# A minibinder on the strands of a DUF4440 protein

The surface this binder covers is a stretch of β-strands, with neighbouring loops, on a DUF4440 domain-containing protein from Sphingopyxis. Computation supplies every structure and ranking here; no affinity has been measured.

Target: MQVIEAIAACDEALRTAMLAGDAEALEQLLADDMIFVDQQGVRRSRDDDIAAHRSGLLDLSSLDFRGDRLVRPYGDLASVVVTTDVAGSYGGTAFFGTFSYLRLWKQQGDRWQIILAQCTACPSSEL

Starting minibinder, 85 residues: NKKKKLTKEEKKEERRRELLEQLQSLPPAAREQLEGIIEEIEAGEIRPFDGVQQLFQILQEQGVKVPGGMDADELIDAVKEFLRQ

Here is the predicted structure of the unmutated complex.
Amino acid sequence: MQVIEAIAACDEALRTAMLAGDAEALEQLLADDMIFVDQQGVRRSRDDDIAAHRSGLLDLSSLDFRGDRLVRPYGDLASVVVTTDVAGSYGGTAFFGTFSYLRLWKQQGDRWQIILAQCTACPSSEL
Amino acid sequence: NKKKKLTKEEKKEERRRELLEQLQSLPPAAREQLEGIIEEIEAGEIRPFDGVQQLFQILQEQGVKVPGGMDADELIDAVKEFLRQ
Repeated sequence: MQVIEAIAACDEALRTAMLAGDAEALEQLLADDMIFVDQQGVRRSRDDDIAAHRSGLLDLSSLDFRGDRLVRPYGDLASVVVTTDVAGSYGGTAFFGTFSYLRLWKQQGDRWQIILAQCTACPSSEL
Repeated sequence: NKKKKLTKEEKKEERRRELLEQLQSLPPAAREQLEGIIEEIEAGEIRPFDGVQQLFQILQEQGVKVPGGMDADELIDAVKEFLRQ
């Protein structure tokens, strides 16, 4: 229970940081060697993700969850699964999409960091 | 942070105006498609965000460039305003 609450708080901090484009917060939440697999199966590095937010190349307008985060602890790891309605822009071009995110958090000393994340596009009519 | 709030609202208004200008040239068939989706949203037949994705697809097919930074509520509101004209 305490771990689940801690992970939910970390995952909420991530959501807030992405909406704000807060690169410094992202540096604290994303592990140095984190890999994000995007909705097309392309591997994206931690540094690429942070740079996209810092530069404004990726500018998120909203990140709204459909339902609660599913949080499952595994010792010093925890998984989060959540379906998210995403609005934003990439390179100035608007986009809207619904995605299922899987994030793996790992305890790194006194803090939790994401070491792996993936998203999958969801058919809007089935959710 | 009054100054930043006013700048934010001014950007919203510019995005809305820019989109509305492009919508004026839509063919009647596209206008009907947008109207149908808005009606489904208002009737609760689809989730608003699902409707937004459908609106966006139609606009892209028509060559409309939705301004960057626009969120789902802004898109719905702009399309509703267009349909009232």

Each design is compared with the baseline, the best design up to that point. All substitutions are in the binder.

## Helix 3 and the loop before helix 4

What does p.Gln53Leu do? Gln53, in helix 3, lies against target Phe96 and Gly97 and hydrogen-bonds to Thr98. The ranking is essentially unchanged, so the baseline stays. Leucine keeps the packing without the hydrogen bond, and binder Asp50 loses touch with target Ser124. That bond appears dispensable, or extra hydrophobic contact offsets its loss.

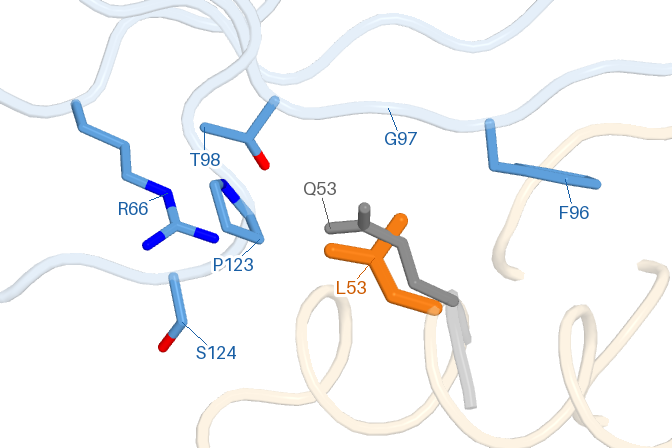
p.Gln53Leu near target Phe96, Gly97 and Thr98, with the old side chain gray, the new one orange and target residues blue. These views use one predicted model apiece and draw its polar contacts as dashes; the description keeps to bonds found in a majority of the models.

How does p.Asp71Ile fare? This loop aspartate only grazes target Ser61 and Phe96. The substitution is expected to enhance affinity and is carried forward. Ile71 settles against Ser61, although Asp50 again leaves target Ser124. A nonpolar side chain probably packs here without the cost of stripping water from a charge.

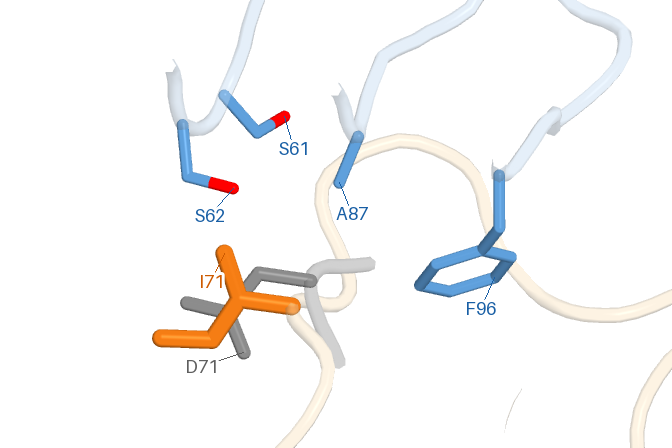
p.Asp71Ile beside target Ser61 and Phe96.

## The start of helix 3

What follows from p.Phe49Tyr with p.Val52Arg? Phe49 rests on target Asp85, Val86, Phe96 and Gly97, while Val52 touches Phe96. The design ranks far worse, and no reliable bound arrangement emerges. Either the added hydroxyl or the large, charged arginine could disrupt this close packing.

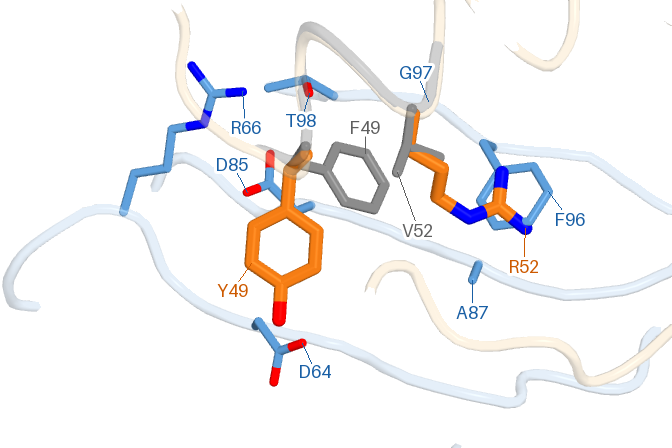
p.Phe49Tyr and p.Val52Arg overlaid on the baseline's pose, near target Asp85, Phe96 and Gly97.

What about p.Phe49Gln alone? It replaces the ring lying across target Asp85, Val86, Phe96 and Gly97 with a polar amide. Predicted affinity falls sharply, and the binder's placement becomes uncertain. Glutamine presumably cannot supply the same broad nonpolar face.

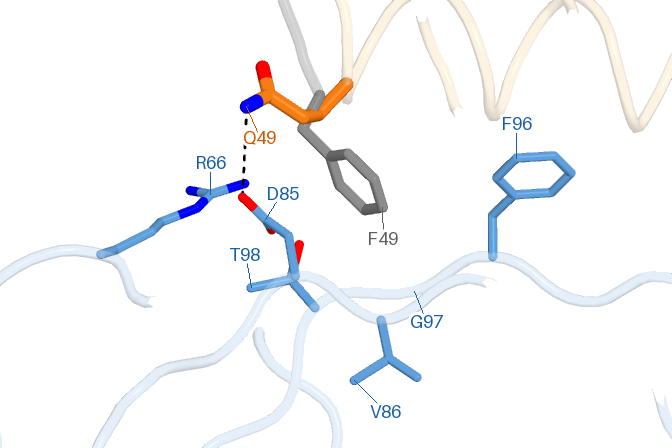
p.Phe49Gln near target Asp85, Val86, Phe96 and Gly97.

And p.Phe49Ile? Here the same contacts are left to a branched hydrophobic side chain. This is also a much poorer predicted binder, with no dependable pose. Hydrophobicity alone seems insufficient: the size and flatness of phenylalanine probably matter.

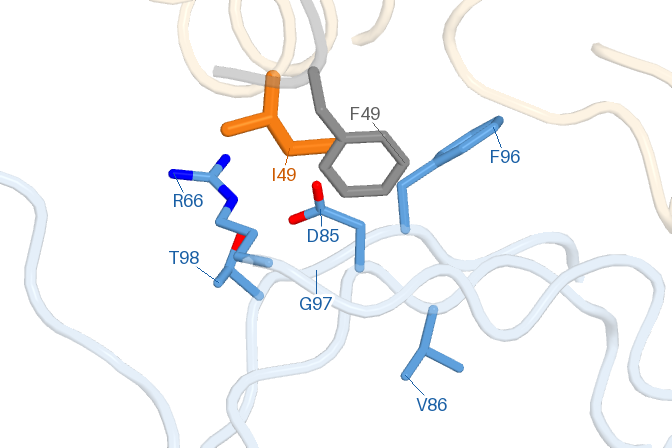
p.Phe49Ile near target Val86, Phe96 and Gly97.

## The loops and flanking helices

How do p.Arg47Glu and p.Gly68Pro compare with the baseline? Both are in loops: Arg47 presses against target Arg66, a like charge, and Gly68 skims target Ser89 and Ala94. The pair ranks better and joins the baseline. Glu47 still contacts Arg66, Pro68 also brushes target Gly92, and binder Gln54 reaches target Glu126. Relief of charge repulsion is a plausible reason, as is a stiffer loop, but the two cannot be separated.

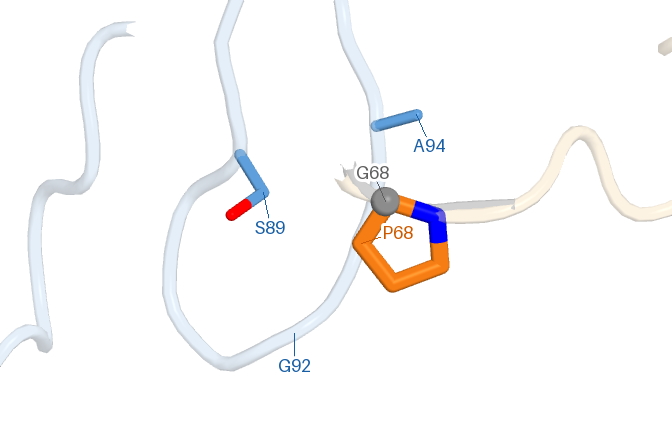
p.Gly68Pro beside target Ser89, Gly92 and Ala94.

What comes of p.Gly36Ala with p.Ala72Lys? Gly36, in helix 2, has no lasting target contact, and Ala72, in helix 4, hardly meets target Phe96. The result is a better predicted binder, and both substitutions are kept. Their contacts are unchanged, while binder Glu47 now lies near the like-charged target Asp85. The contacts do not explain the gain, though alanine may stabilize helix 2.

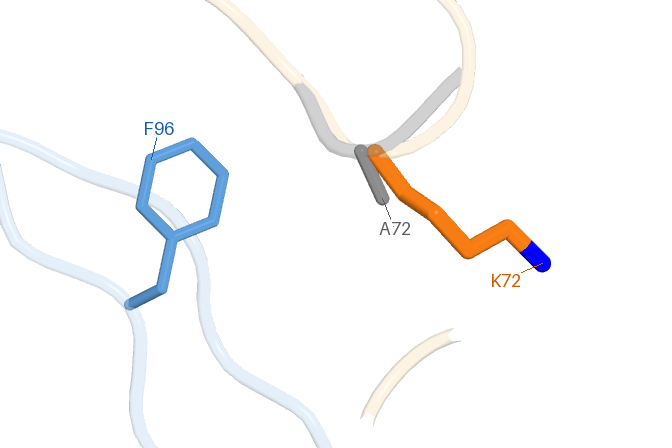
p.Ala72Lys near target Phe96.

## Across the binding face

What is the effect of p.Asp50Glu with p.Phe56Leu? In helix 3, Asp50 forms a salt bridge with target Arg66, and Phe56 covers target Ala94, Phe95 and Phe96. The pair is expected to reduce affinity greatly, and the pose is unresolved. A longer acid may fit poorly, or leucine may cover too little of the strand.

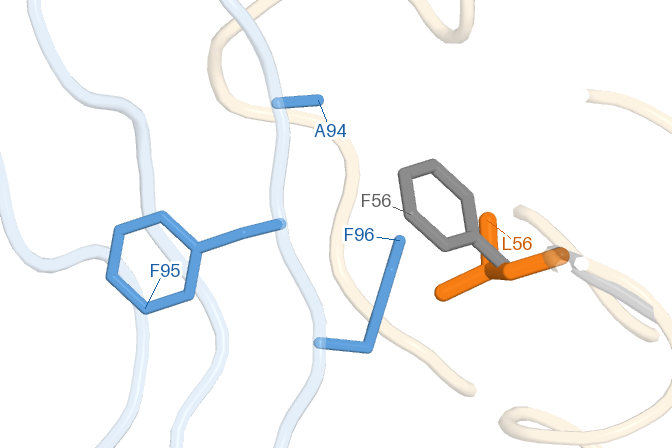
p.Phe56Leu overlaid on the baseline's pose, by target Ala94, Phe95 and Phe96.

What if p.Asp50Glu comes with p.Ile71Thr instead? The original residues bridge to target Arg66 and pack against target Ser61, respectively. This design ranks far below the baseline. Glu50 retains the salt bridge, but Thr71 only skims Ser61 and Phe96, and binder Glu47 moves away from target Asp85. Lost packing at 71 or altered bridge geometry could be responsible.

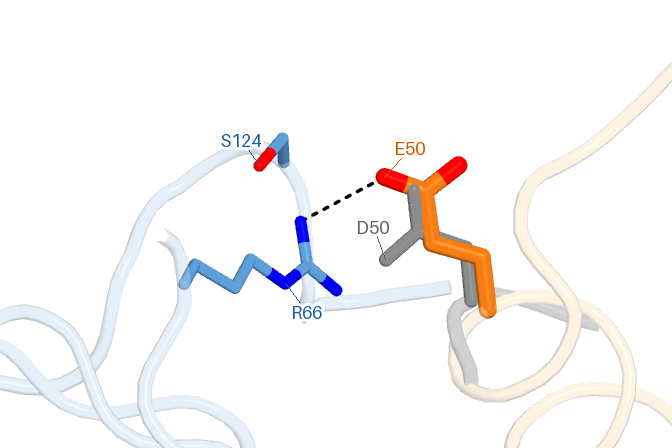
p.Asp50Glu with target Arg66 and Ser124.

## Around helix 4

Where does p.Lys65Asn with p.Lys72Trp rank? Lys65, in a loop, makes no consistent target contact, and Lys72 just brushes target Phe96. The design is a far poorer predicted binder. Asn65 stays clear of the target, Trp72 merely grazes target Asp64 and Phe96, and Glu47 again leaves target Asp85. The contacts offer little explanation, though the large ring finds no snug site and two positive charges are gone.

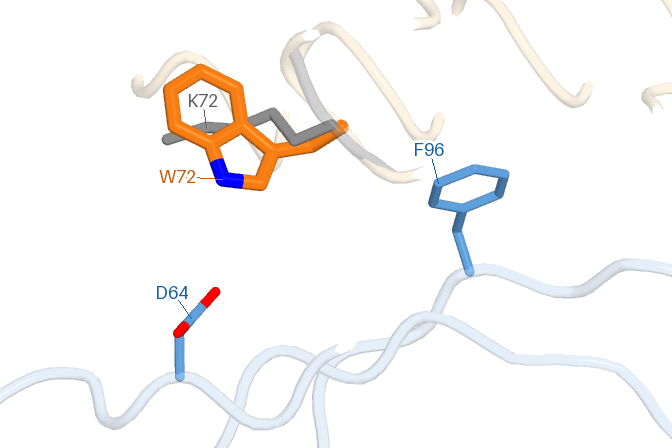
p.Lys72Trp near target Asp64 and Phe96.

How does p.Ile71Asp perform alongside p.Phe82Tyr? Ile71 sits against target Ser61, while Phe82, in helix 4, has no regular contact with the target. Expected affinity drops steeply. Asp71 makes only glancing contacts with target Ser61, Ser62, Ala87 and Phe96, and Tyr82 remains uninvolved. Binder Pro68 gains packing on target Gly92, and the backbone of binder Gly69 hydrogen-bonds to Ser61, yet these do not compensate. The result fits the earlier preference for isoleucine, although Tyr82 may also disturb the binder's fold.

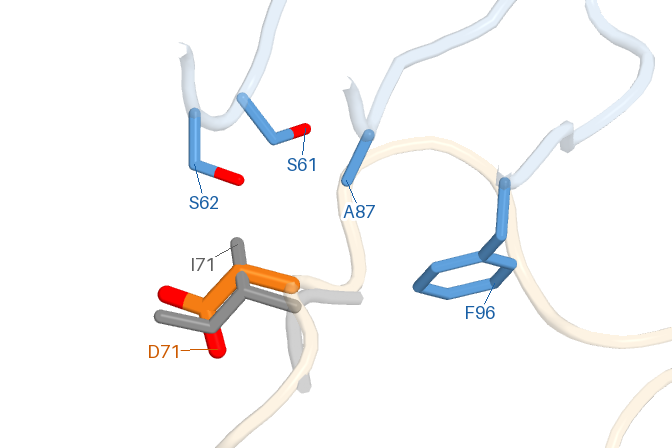
p.Ile71Asp among target Ser61, Ser62, Ala87 and Phe96.

## Helix 3 and the surrounding loops

What happens with p.Phe49Ser and p.Gly69Ser? Phe49 spans target Asp85, Val86, Phe96 and Gly97, and the loop residue Gly69 lightly touches target Ser61. The design ranks much worse and cannot be placed on the target with confidence. Losing the ring is a likely cause, given the other substitutions at 49, but serine could also restrict the loop.

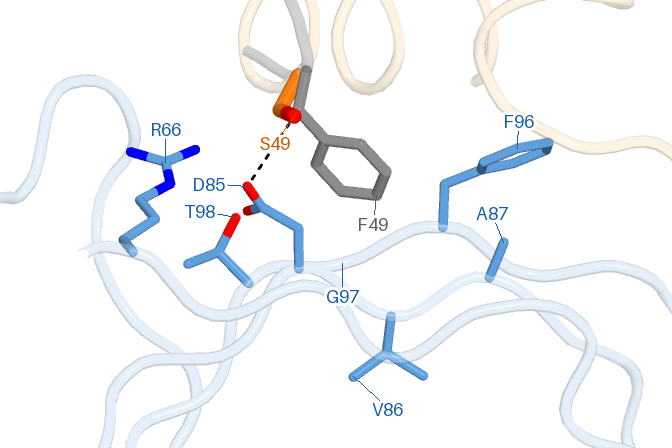
p.Phe49Ser near target Asp85, Val86, Phe96 and Gly97.

What does p.Glu47Ile change? Glu47 lies against target Arg66 and near the like charge of Asp85. The substitution is expected to reduce affinity markedly. Ile47 still packs against Arg66, so contact alone seems inadequate. Attraction to the arginine probably outweighs any repulsion from Asp85, which also fits the earlier gain when glutamate replaced arginine.

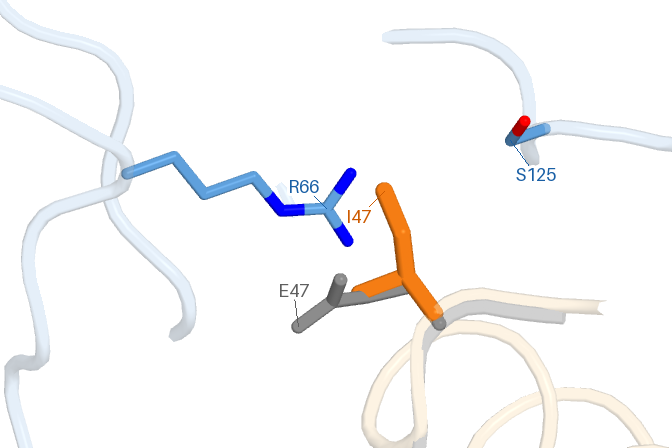
p.Glu47Ile beside target Arg66 and Ser125.

How do p.Pro68Val and p.Ile71Lys fare together? Pro68 skims target Ser89, Gly92 and Ala94, and Ile71 rests on target Ser61. They give a much poorer predicted binder. Val68 packs more firmly against Ser89 and Gly92, but Lys71 only brushes Ser61 and Phe96, and Glu47 shifts away from target Asp85. Losing isoleucine's packing or proline's rigidity may outweigh the added contact.

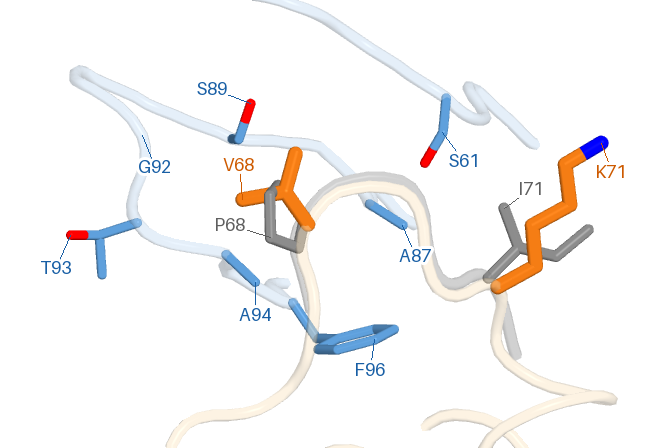
p.Pro68Val and p.Ile71Lys near target Ser61, Ser89, Gly92 and Phe96.

What results from p.Val52Thr with p.Phe56Met? Both residues contact target Phe96, and Phe56 also covers Ala94 and Phe95. The design ranks worse. Thr52 keeps its contact, Met56 holds Ala94 and Phe96 but loses Phe95, and binder Pro68 closes on target Gly92. Reduced coverage of the strand, or a hydroxyl beside Phe96, could account for the decline.

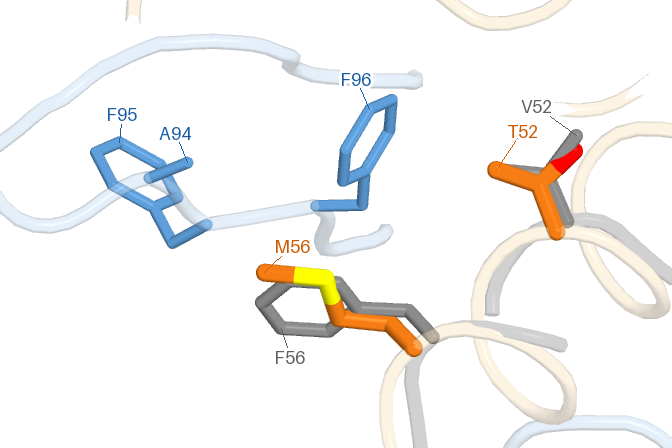
p.Val52Thr and p.Phe56Met against target Ala94, Phe95 and Phe96.

What does p.Asp50Tyr do in combination with p.Gly69Ser? Asp50 pairs with target Arg66, and Gly69 is in slight contact with target Ser61. Predicted affinity is far lower, and no trustworthy pose is found. Tyrosine cannot form the salt bridge and adds bulk, though Ser69 may share the blame.

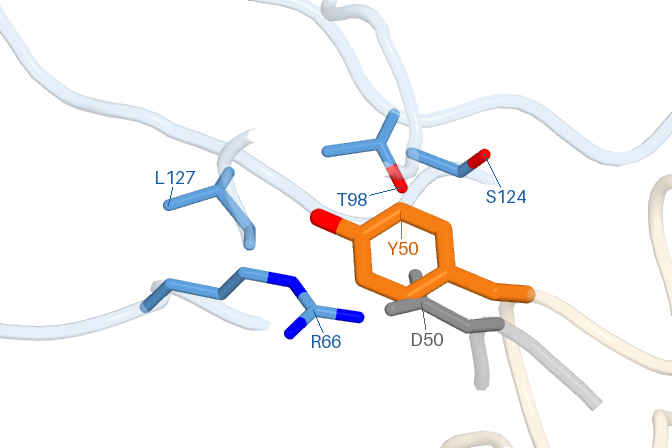
p.Asp50Tyr near target Arg66, Thr98 and Ser124.

## What the predictions favor

The best design overall carries p.Gly36Ala, p.Arg47Glu, p.Gly68Pro, p.Asp71Ile and p.Ala72Lys. It ranks far better than the start, and its interface is modelled with confidence.

Final sequence: NKKKKLTKEEKKEERRRELLEQLQSLPPAAREQLEAIIEEIEAGEIEPFDGVQQLFQILQEQGVKVPPGMIKDELIDAVKEFLRQ

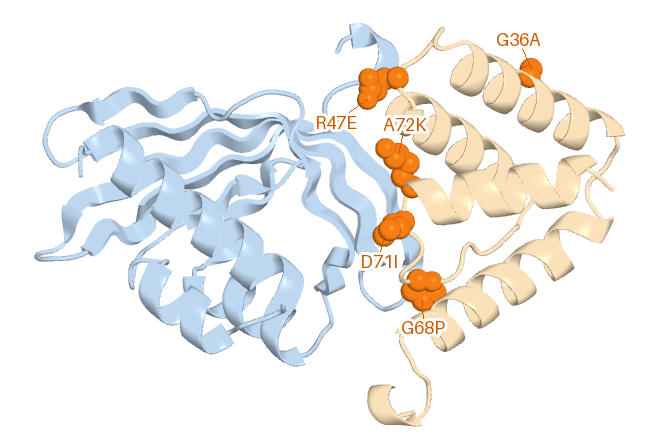
The final complex, with the target pale blue, the binder pale orange and side chains that differ from the start as orange spheres.

The predictions favor nonpolar coverage of the strand around target Phe96. Phenylalanine at binder position 49 has the clearest support. Phe56 and Val52 also look worth keeping, though neither was changed alone. Binder Val66 and Leu75 complete the patch but are untested, and position 53 accepts glutamine or leucine.

Near target Arg66, the predictions favor acids: glutamate at binder position 47 and, on evidence from paired substitutions only, aspartate at 50. Against target Ser61, they favor isoleucine at binder position 71. Ala36, Pro68 and Lys72 belong to improved designs without individual credit.

The changes to avoid are replacing Phe49, removing the negative charges near target Arg66, and putting polar or charged side chains at position 71.